Scientist: The target is an OmpA-like domain-containing protein from Legionellales: MQKRLETQGVRVITIGQNYLISIPAAAVFANNSPRVRWESYGLLNDVACYLKQFRKVAVNVNAFTGKCVSPPRDLALTAARSRAVADYLWSQNIDSRFIFTHGLGSDKPILALVKKGDQSINSRIEITFRDEVA

The starting nanobody, numbered sequentially like the target, is: QVQLQESGGGLVQAGGSLRLSCAASGRIDSNYAMGWFRQAPGKEREFVAAILWYSGPTNYADSVKGRFTISRDNAKNTVYLQMNSLKPEDTAVYYCAAGYNVRREEYVDYWGQGTQVTVSS

Computed backbone of the complex, before any changes:
């Protein structure tokens, strides 16, 4: 399962029992949209299937954008994106008591010139949880 | 504090329809799911259906998929279960449930008192 995720641009990072699944926003959403693309549901199904292997109390779905347009817009977009992913994971019966969402925007405003086109790599969904081994 | 009150149970012939209601009193967390479990005599309580309170996505047990529909009216703090094409095996006490994830019984934070549904042959 993890290899199938990695071929689709997903990264899985593990530190002890803590997991971080990083999904490029472009793999899930169209530009500047909180709507899950129809062709991305296969990827989200693979993510849901991967999550089912673990005992967990809480799953955090965090969304980030790489390009700072304006803080209110960046926060609104990332909040909507995290909600869309979390709602889909919930509908796929992931085994977690809690599913939390956070729209984290683009962090701080950039005072220097922003390079064209390179900000897309920072747009992502991060899913974090702790594997609660019985 | 949340209190849940079911209504709409009763006796119905096989193939018939019934609509259950669950009214919530008190404040419901916008991240909560609400849903239904059922328990037949001598069996464990089992998941039937759930809906995310604020956003609206739904989830159904395989045994009721296509026959039952869950919906909600946020203004009335009420969730509904429309049960169509009822079978004798749907006979059970139906419980309203609320929590962040109600897919498993142990994740439920609040339960209703239950309403009896009896489906006769």

Colleague: All structures and effects on binding here are computed estimates, untested by experiment.

Scientist: The binder's Ser55, in CDR2, hydrogen-bonds to target Asp87. Should I expect lysine in place of Ser55 to leave binding intact, or change it?

Colleague: Change it, for the worse, by prediction. The lysine has no reliably modeled position. Despite its complementary charge, it may be too long to replace serine's bond.

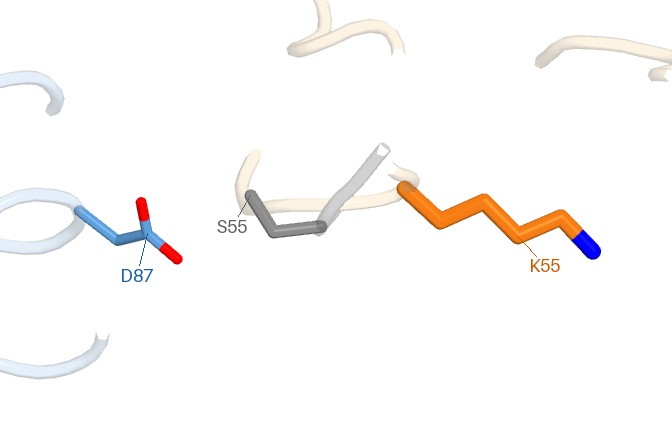
Lysine (orange) in place of binder Ser55 (gray), with target Asp87 (blue). The close-ups each come from a single predicted structure, whose polar contacts are dashed; the text goes by what most predictions agree on, which may be fewer bonds.

Scientist: Binder Glu106, in CDR3, only grazes target Arg97. How's binding affected by isoleucine in place of Glu106?

Colleague: It isn't, really, in the prediction. Isoleucine also just grazes Arg97, suggesting a peripheral position. Elsewhere, binder Asn101 gains a hydrogen bond to the target's Ile94 backbone, while binder Pro57 loses contact with target Trp90.

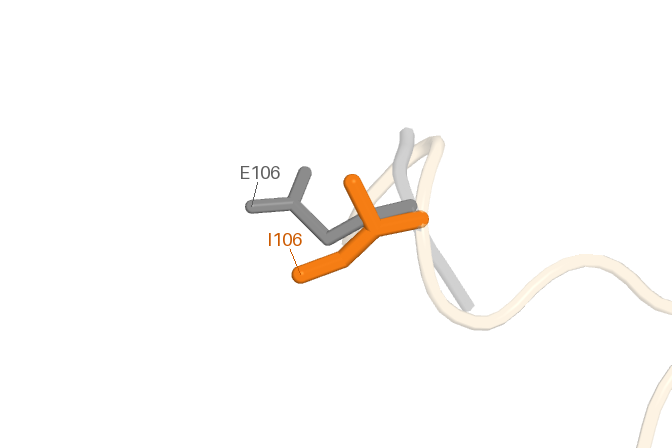
Isoleucine in place of binder Glu106.

Scientist: Take proline in place of Ser55, the binder's partner for target Asp87. Describe the predicted binding consequence.

Colleague: Decline. The variant's contacts are uncertain, but proline, like lysine, removes the hydroxyl that bonds to Asp87, and it may also constrain the loop.

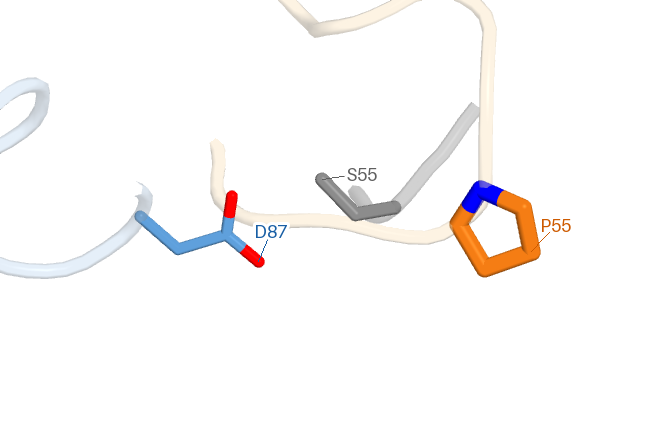
Proline in place of binder Ser55, with target Asp87.

Scientist: Binder Asn31, in CDR1, hydrogen-bonds to target Arg83. Does the variant with threonine in place of Asn31 hold on more tightly?

Colleague: Seemingly not; its predicted grip stays similar. Threonine hardly reaches Arg83, while the backbone of binder Tyr107 gains a hydrogen bond to target Arg97. The original bond may be dispensable or compensated for.

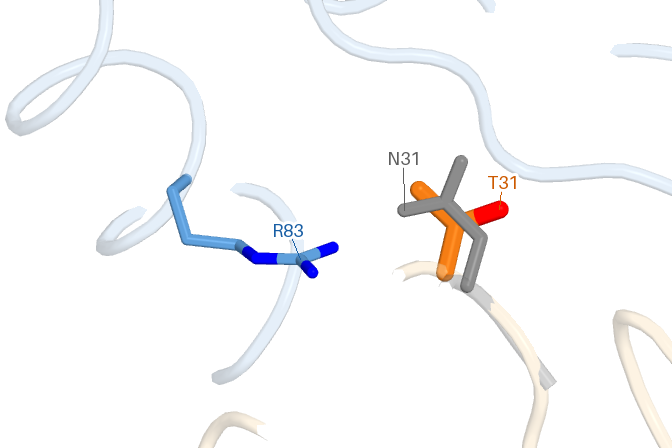
Threonine in place of binder Asn31, with target Arg83.

Scientist: Binder Arg103, in CDR3, lies against target Asn93 and hydrogen-bonds to it. Should I expect serine in place of Arg103 to preserve binding, or alter it?

Colleague: Alter it, much for the worse, the prediction says. No dependable pose emerges, but serine is probably too short to cover the surface that arginine reaches.

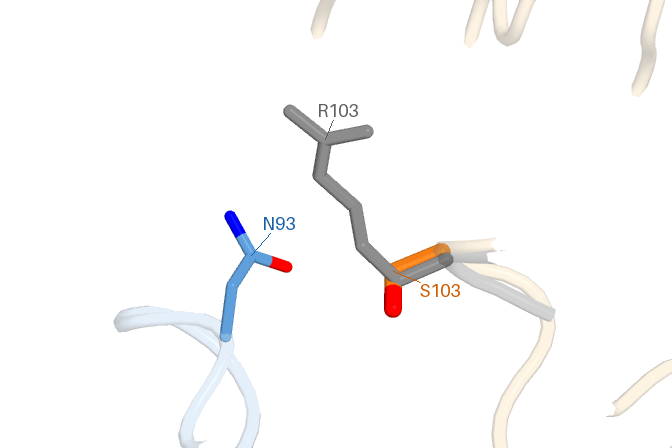
Serine in place of binder Arg103, with target Asn93.

Scientist: Binder Ala33, in CDR1, rests against target Trp90. How's binding affected by proline in place of Ala33?

Colleague: Very negatively, as modeled, and the new contacts can't be assigned with confidence. Proline restricts the backbone and removes its amide hydrogen, which may distort the surface that receives Trp90.

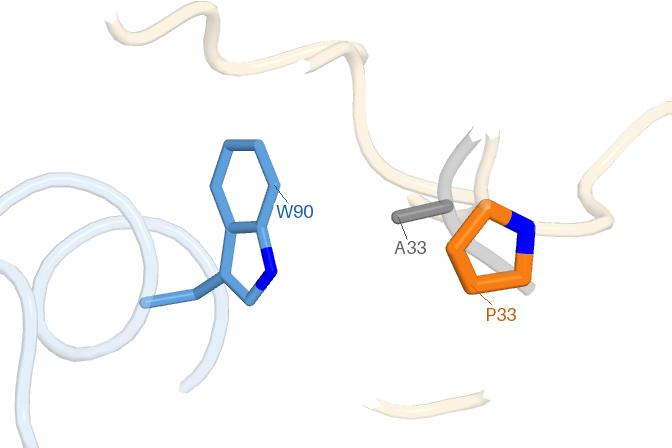
Proline in place of binder Ala33, overlaid on the reference pose with target Trp90.

Scientist: Binder Tyr107, in CDR3, hydrogen-bonds to target Asp95 and contacts Ser96 and Arg97 beside it. What does tryptophan in place of Tyr107 do to predicted binding?

Colleague: Improvement, and a large one, so this variant becomes the reference. Tryptophan gives up the hydrogen bond but lies across all three target residues. Its broader ring probably suits this loop, enough to outweigh two further losses: binder Ala33's packing with target Trp90, and binder Asn59's hydrogen bond to target Asn93.

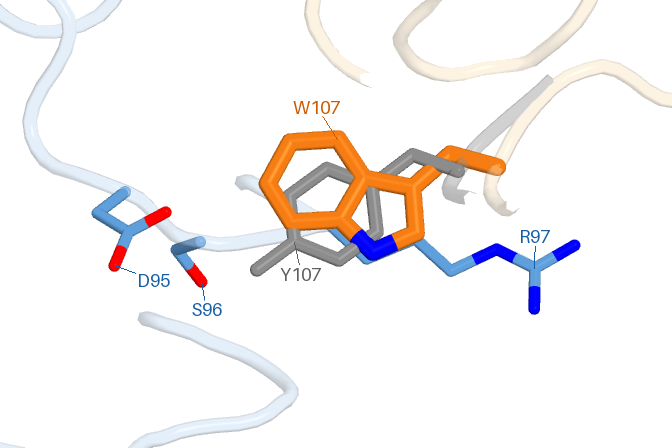
Tryptophan in place of binder Tyr107, with target Asp95, Ser96 and Arg97.

Scientist: Binder Ala33 now only brushes target Trp90. Does the variant with histidine in place of Ala33 hold on more tightly?

Colleague: Seemingly not; its predicted grip loosens greatly. Yet histidine packs against Trp90 and hydrogen-bonds to it. Binder Asn59 and Arg103 gain bonds to target Asn93, and Asn59 switches from the backbone of target Ser91 to that of Trp90. These contacts don't explain the decline, though the site may need a small residue.

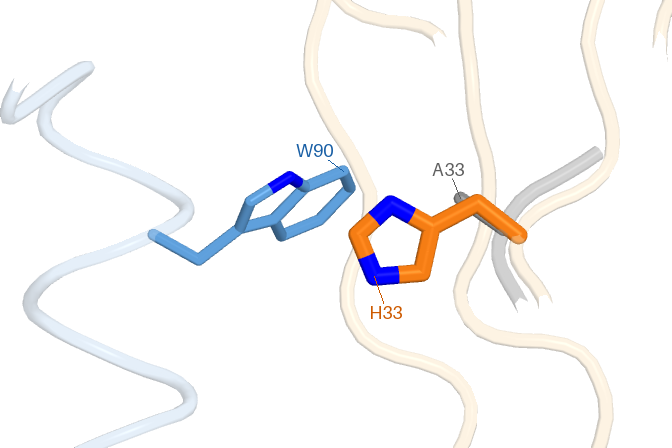
Histidine in place of binder Ala33, with target Trp90.

Scientist: In the reference, binder Arg103 still leans on target Asn93. Would aspartate in place of Arg103 leave binding intact, or change it?

Colleague: Change it, sharply for the worse, by prediction. Its placement is unresolved. Like serine, aspartate probably lacks the reach, and its charge may be unwelcome near target Asp95.

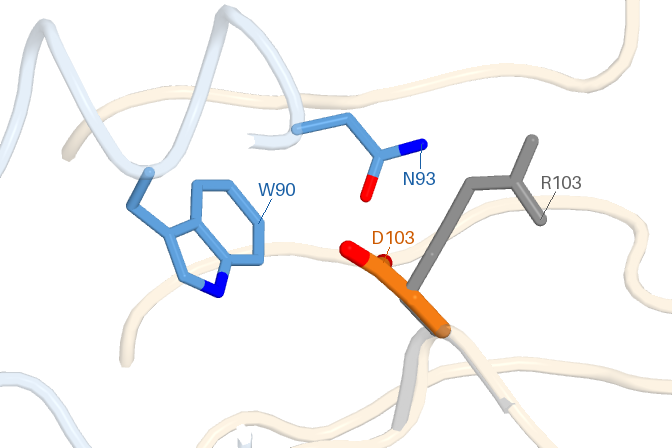
Aspartate in place of binder Arg103, overlaid on the reference pose with target Trp90 and Asn93.

Scientist: Binder Tyr100, in CDR3, sits against Phe98 on a target strand. How's binding affected by glycine in place of Tyr100?

Colleague: Negatively, as computed. Glycine scarcely meets target Arg97 and Phe98. Other contacts shift too: binder Asn101 gains a backbone hydrogen bond with Arg97, and binder Arg103 loses its packing with target Asn93. Leaving Phe98 without a hydrophobic partner is a likely cost.

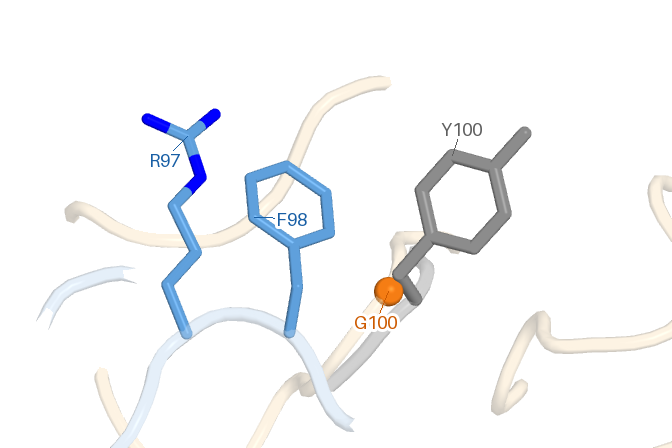
Glycine in place of binder Tyr100, with target Arg97 and Phe98.

Scientist: Binder Asn101, in CDR3, contacts target Arg97 and hydrogen-bonds to the target's Trp90 and Ser96 backbone. Give me a verdict on predicted binding with aspartate in place of Asn101.

Colleague: Decline, a steep one. Aspartate keeps the Trp90 bond but loses the Ser96 and Arg97 contacts, and new bonds from binder Asn59 don't rescue it. Its side chain cannot donate a hydrogen bond, which the target backbone probably requires here.

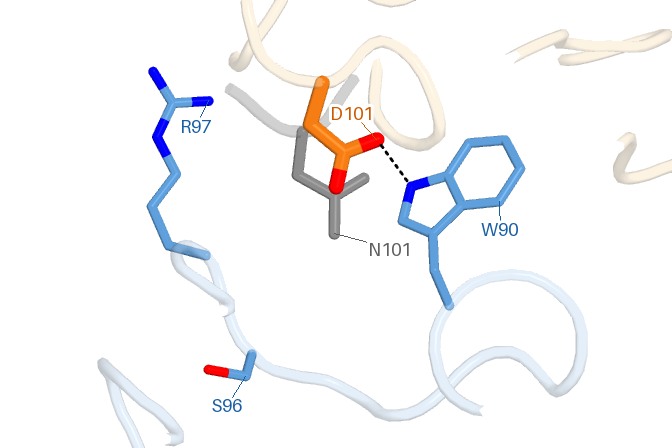
Aspartate in place of binder Asn101, with target Trp90, Ser96 and Arg97.

Scientist: Binder Ile51, in CDR2, makes only glancing contact with target Trp90. Does leucine in place of Ile51 give a tighter hold?

Colleague: Seemingly not; the modeled grip stays similar. Leucine's contact is just as marginal, so this conservative change probably leaves the interface undisturbed.

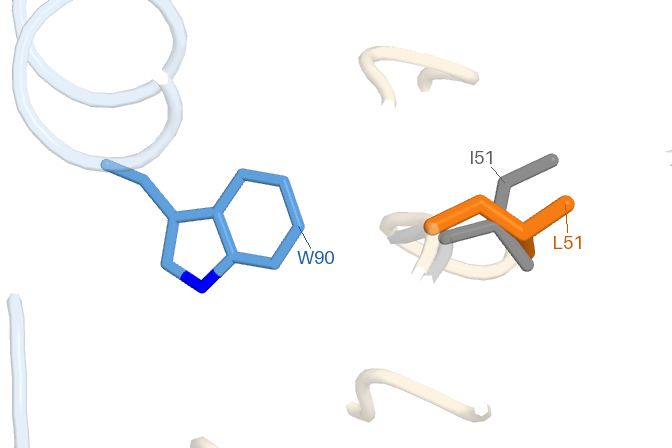
Leucine in place of binder Ile51, with target Trp90.

Scientist: Should I expect valine in place of Tyr100, the binder's partner for target Phe98, to leave binding intact, or change it?

Colleague: Leave it intact, according to the prediction, so the reference keeps tyrosine. Valine still packs against Phe98, and binder Asn101 adds a hydrogen bond to the target's Arg97 backbone. Taken with glycine, this suggests that hydrophobic contact matters here but a ring is optional.

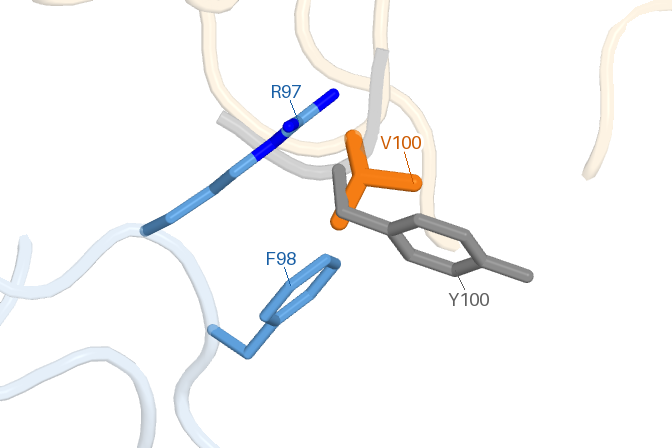
Valine in place of binder Tyr100, with target Arg97 and Phe98.

Scientist: How's binding affected by phenylalanine in place of Arg103, the binder residue resting on target Asn93?

Colleague: Positively, in the prediction, and this change joins Trp107 in the reference. Phenylalanine contacts both Asn93 and Trp90 on the target. Binder Ala33 regains its packing with Trp90, while binder Asn59 loses its own. Given serine and aspartate, this position seems to need bulk more than positive charge.

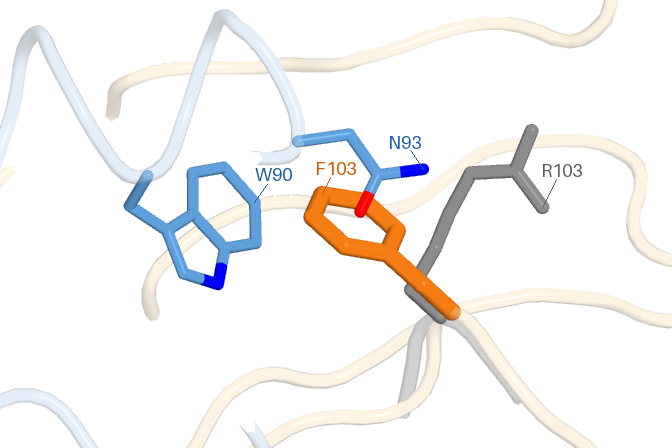
Phenylalanine in place of binder Arg103, with target Trp90 and Asn93.

Scientist: Binder Pro57, in CDR2, touches Asp87 and Trp90 on the target helix. What's the expected binding consequence of tyrosine in place of Pro57?

Colleague: None, essentially, so proline stays. Tyrosine keeps both contacts and also reaches target Tyr88 and Ser91, but the contacts don't reveal why that brings no gain.

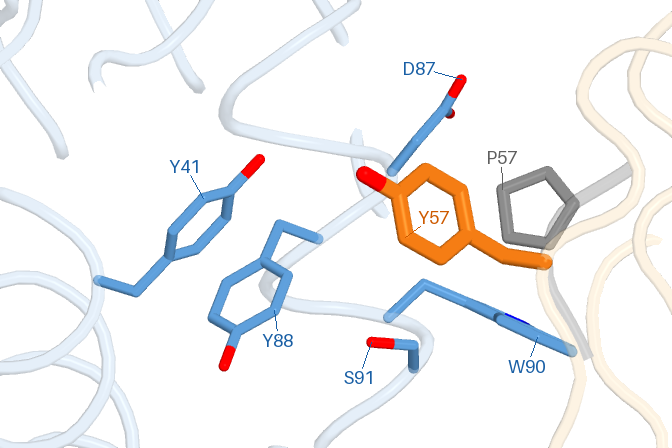
Tyrosine in place of binder Pro57, with target Tyr41, Asp87, Tyr88, Trp90 and Ser91.

Scientist: Binder Asn101 bonds to target Trp90 and Ser96 and lies against target Arg97. Does the variant with leucine in place of Asn101 hold on more tightly?

Colleague: Seemingly not; its predicted grip loosens drastically, with no trustworthy pose to inspect. Leucine is similar in size but, like aspartate, has no side-chain donor, which again suggests that the amide matters.

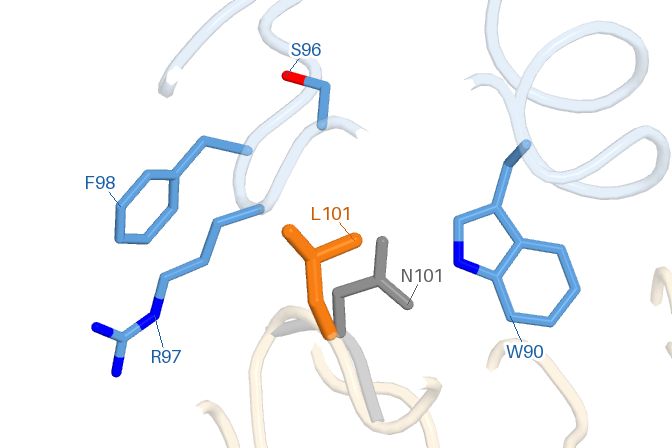
Leucine in place of binder Asn101, overlaid on the reference pose with target Trp90, Ser96, Arg97 and Phe98.

Scientist: Binder Leu52, in CDR2, nestles against target Asp87 and Trp90. Will phenylalanine in place of Leu52 leave binding intact, or change it?

Colleague: Change it, for the worse, as modeled. Phenylalanine keeps the Trp90 contact but loses Asp87. A flat, rigid ring may fit the helix less well than branched leucine.

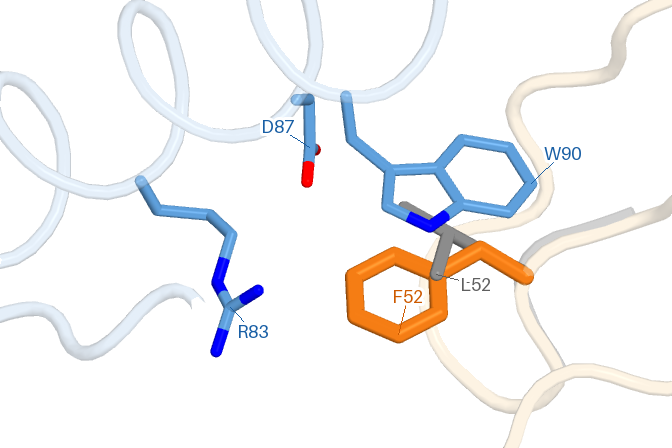
Phenylalanine in place of binder Leu52, with target Arg83, Asp87 and Trp90.

Scientist: Which design comes out best overall?

Colleague: The one with tryptophan in place of Tyr107 and phenylalanine in place of Arg103. Its interface is modeled with confidence, and its predicted binding is far better than the starting design's: QVQLQESGGGLVQAGGSLRLSCAASGRIDSNYAMGWFRQAPGKEREFVAAILWYSGPTNYADSVKGRFTISRDNAKNTVYLQMNSLKPEDTAVYYCAAGYNVFREEWVDYWGQGTQVTVSS

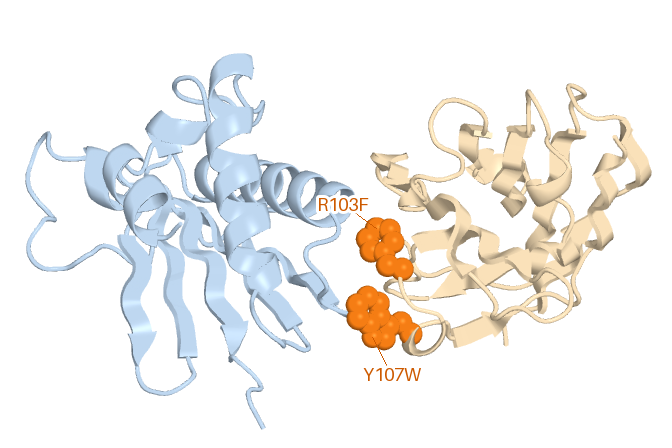
The final complex, with the target pale blue, the binder pale orange, and binder Phe103 and Trp107 as orange spheres.

Scientist: So what does this target want from a binder?

Colleague: The predictions favor covering the target's Trp90 and its stretch from Asn93 to Phe98. In the binder's CDR3, that means tryptophan at 107, a bulky aromatic at 103, a hydrophobic side chain at 100 and asparagine's amide at 101. Binder Arg104 and Asp109 form salt bridges with target Asp95 and Arg97, though no variant tests them. Against the helix, the predictions favor the binder's small Ala33, branched Leu52 and hydrogen-bonding Ser55, with Ala50, Pro57 and Asn59 adding contacts.

Binder positions 31, 51, 57 and 106 each tolerate the one change tried. The predictions argue against short polar residues at 103, glycine at 100, proline or histidine at 33, phenylalanine at 52, and giving up the hydroxyl at 55 or the amide at 101.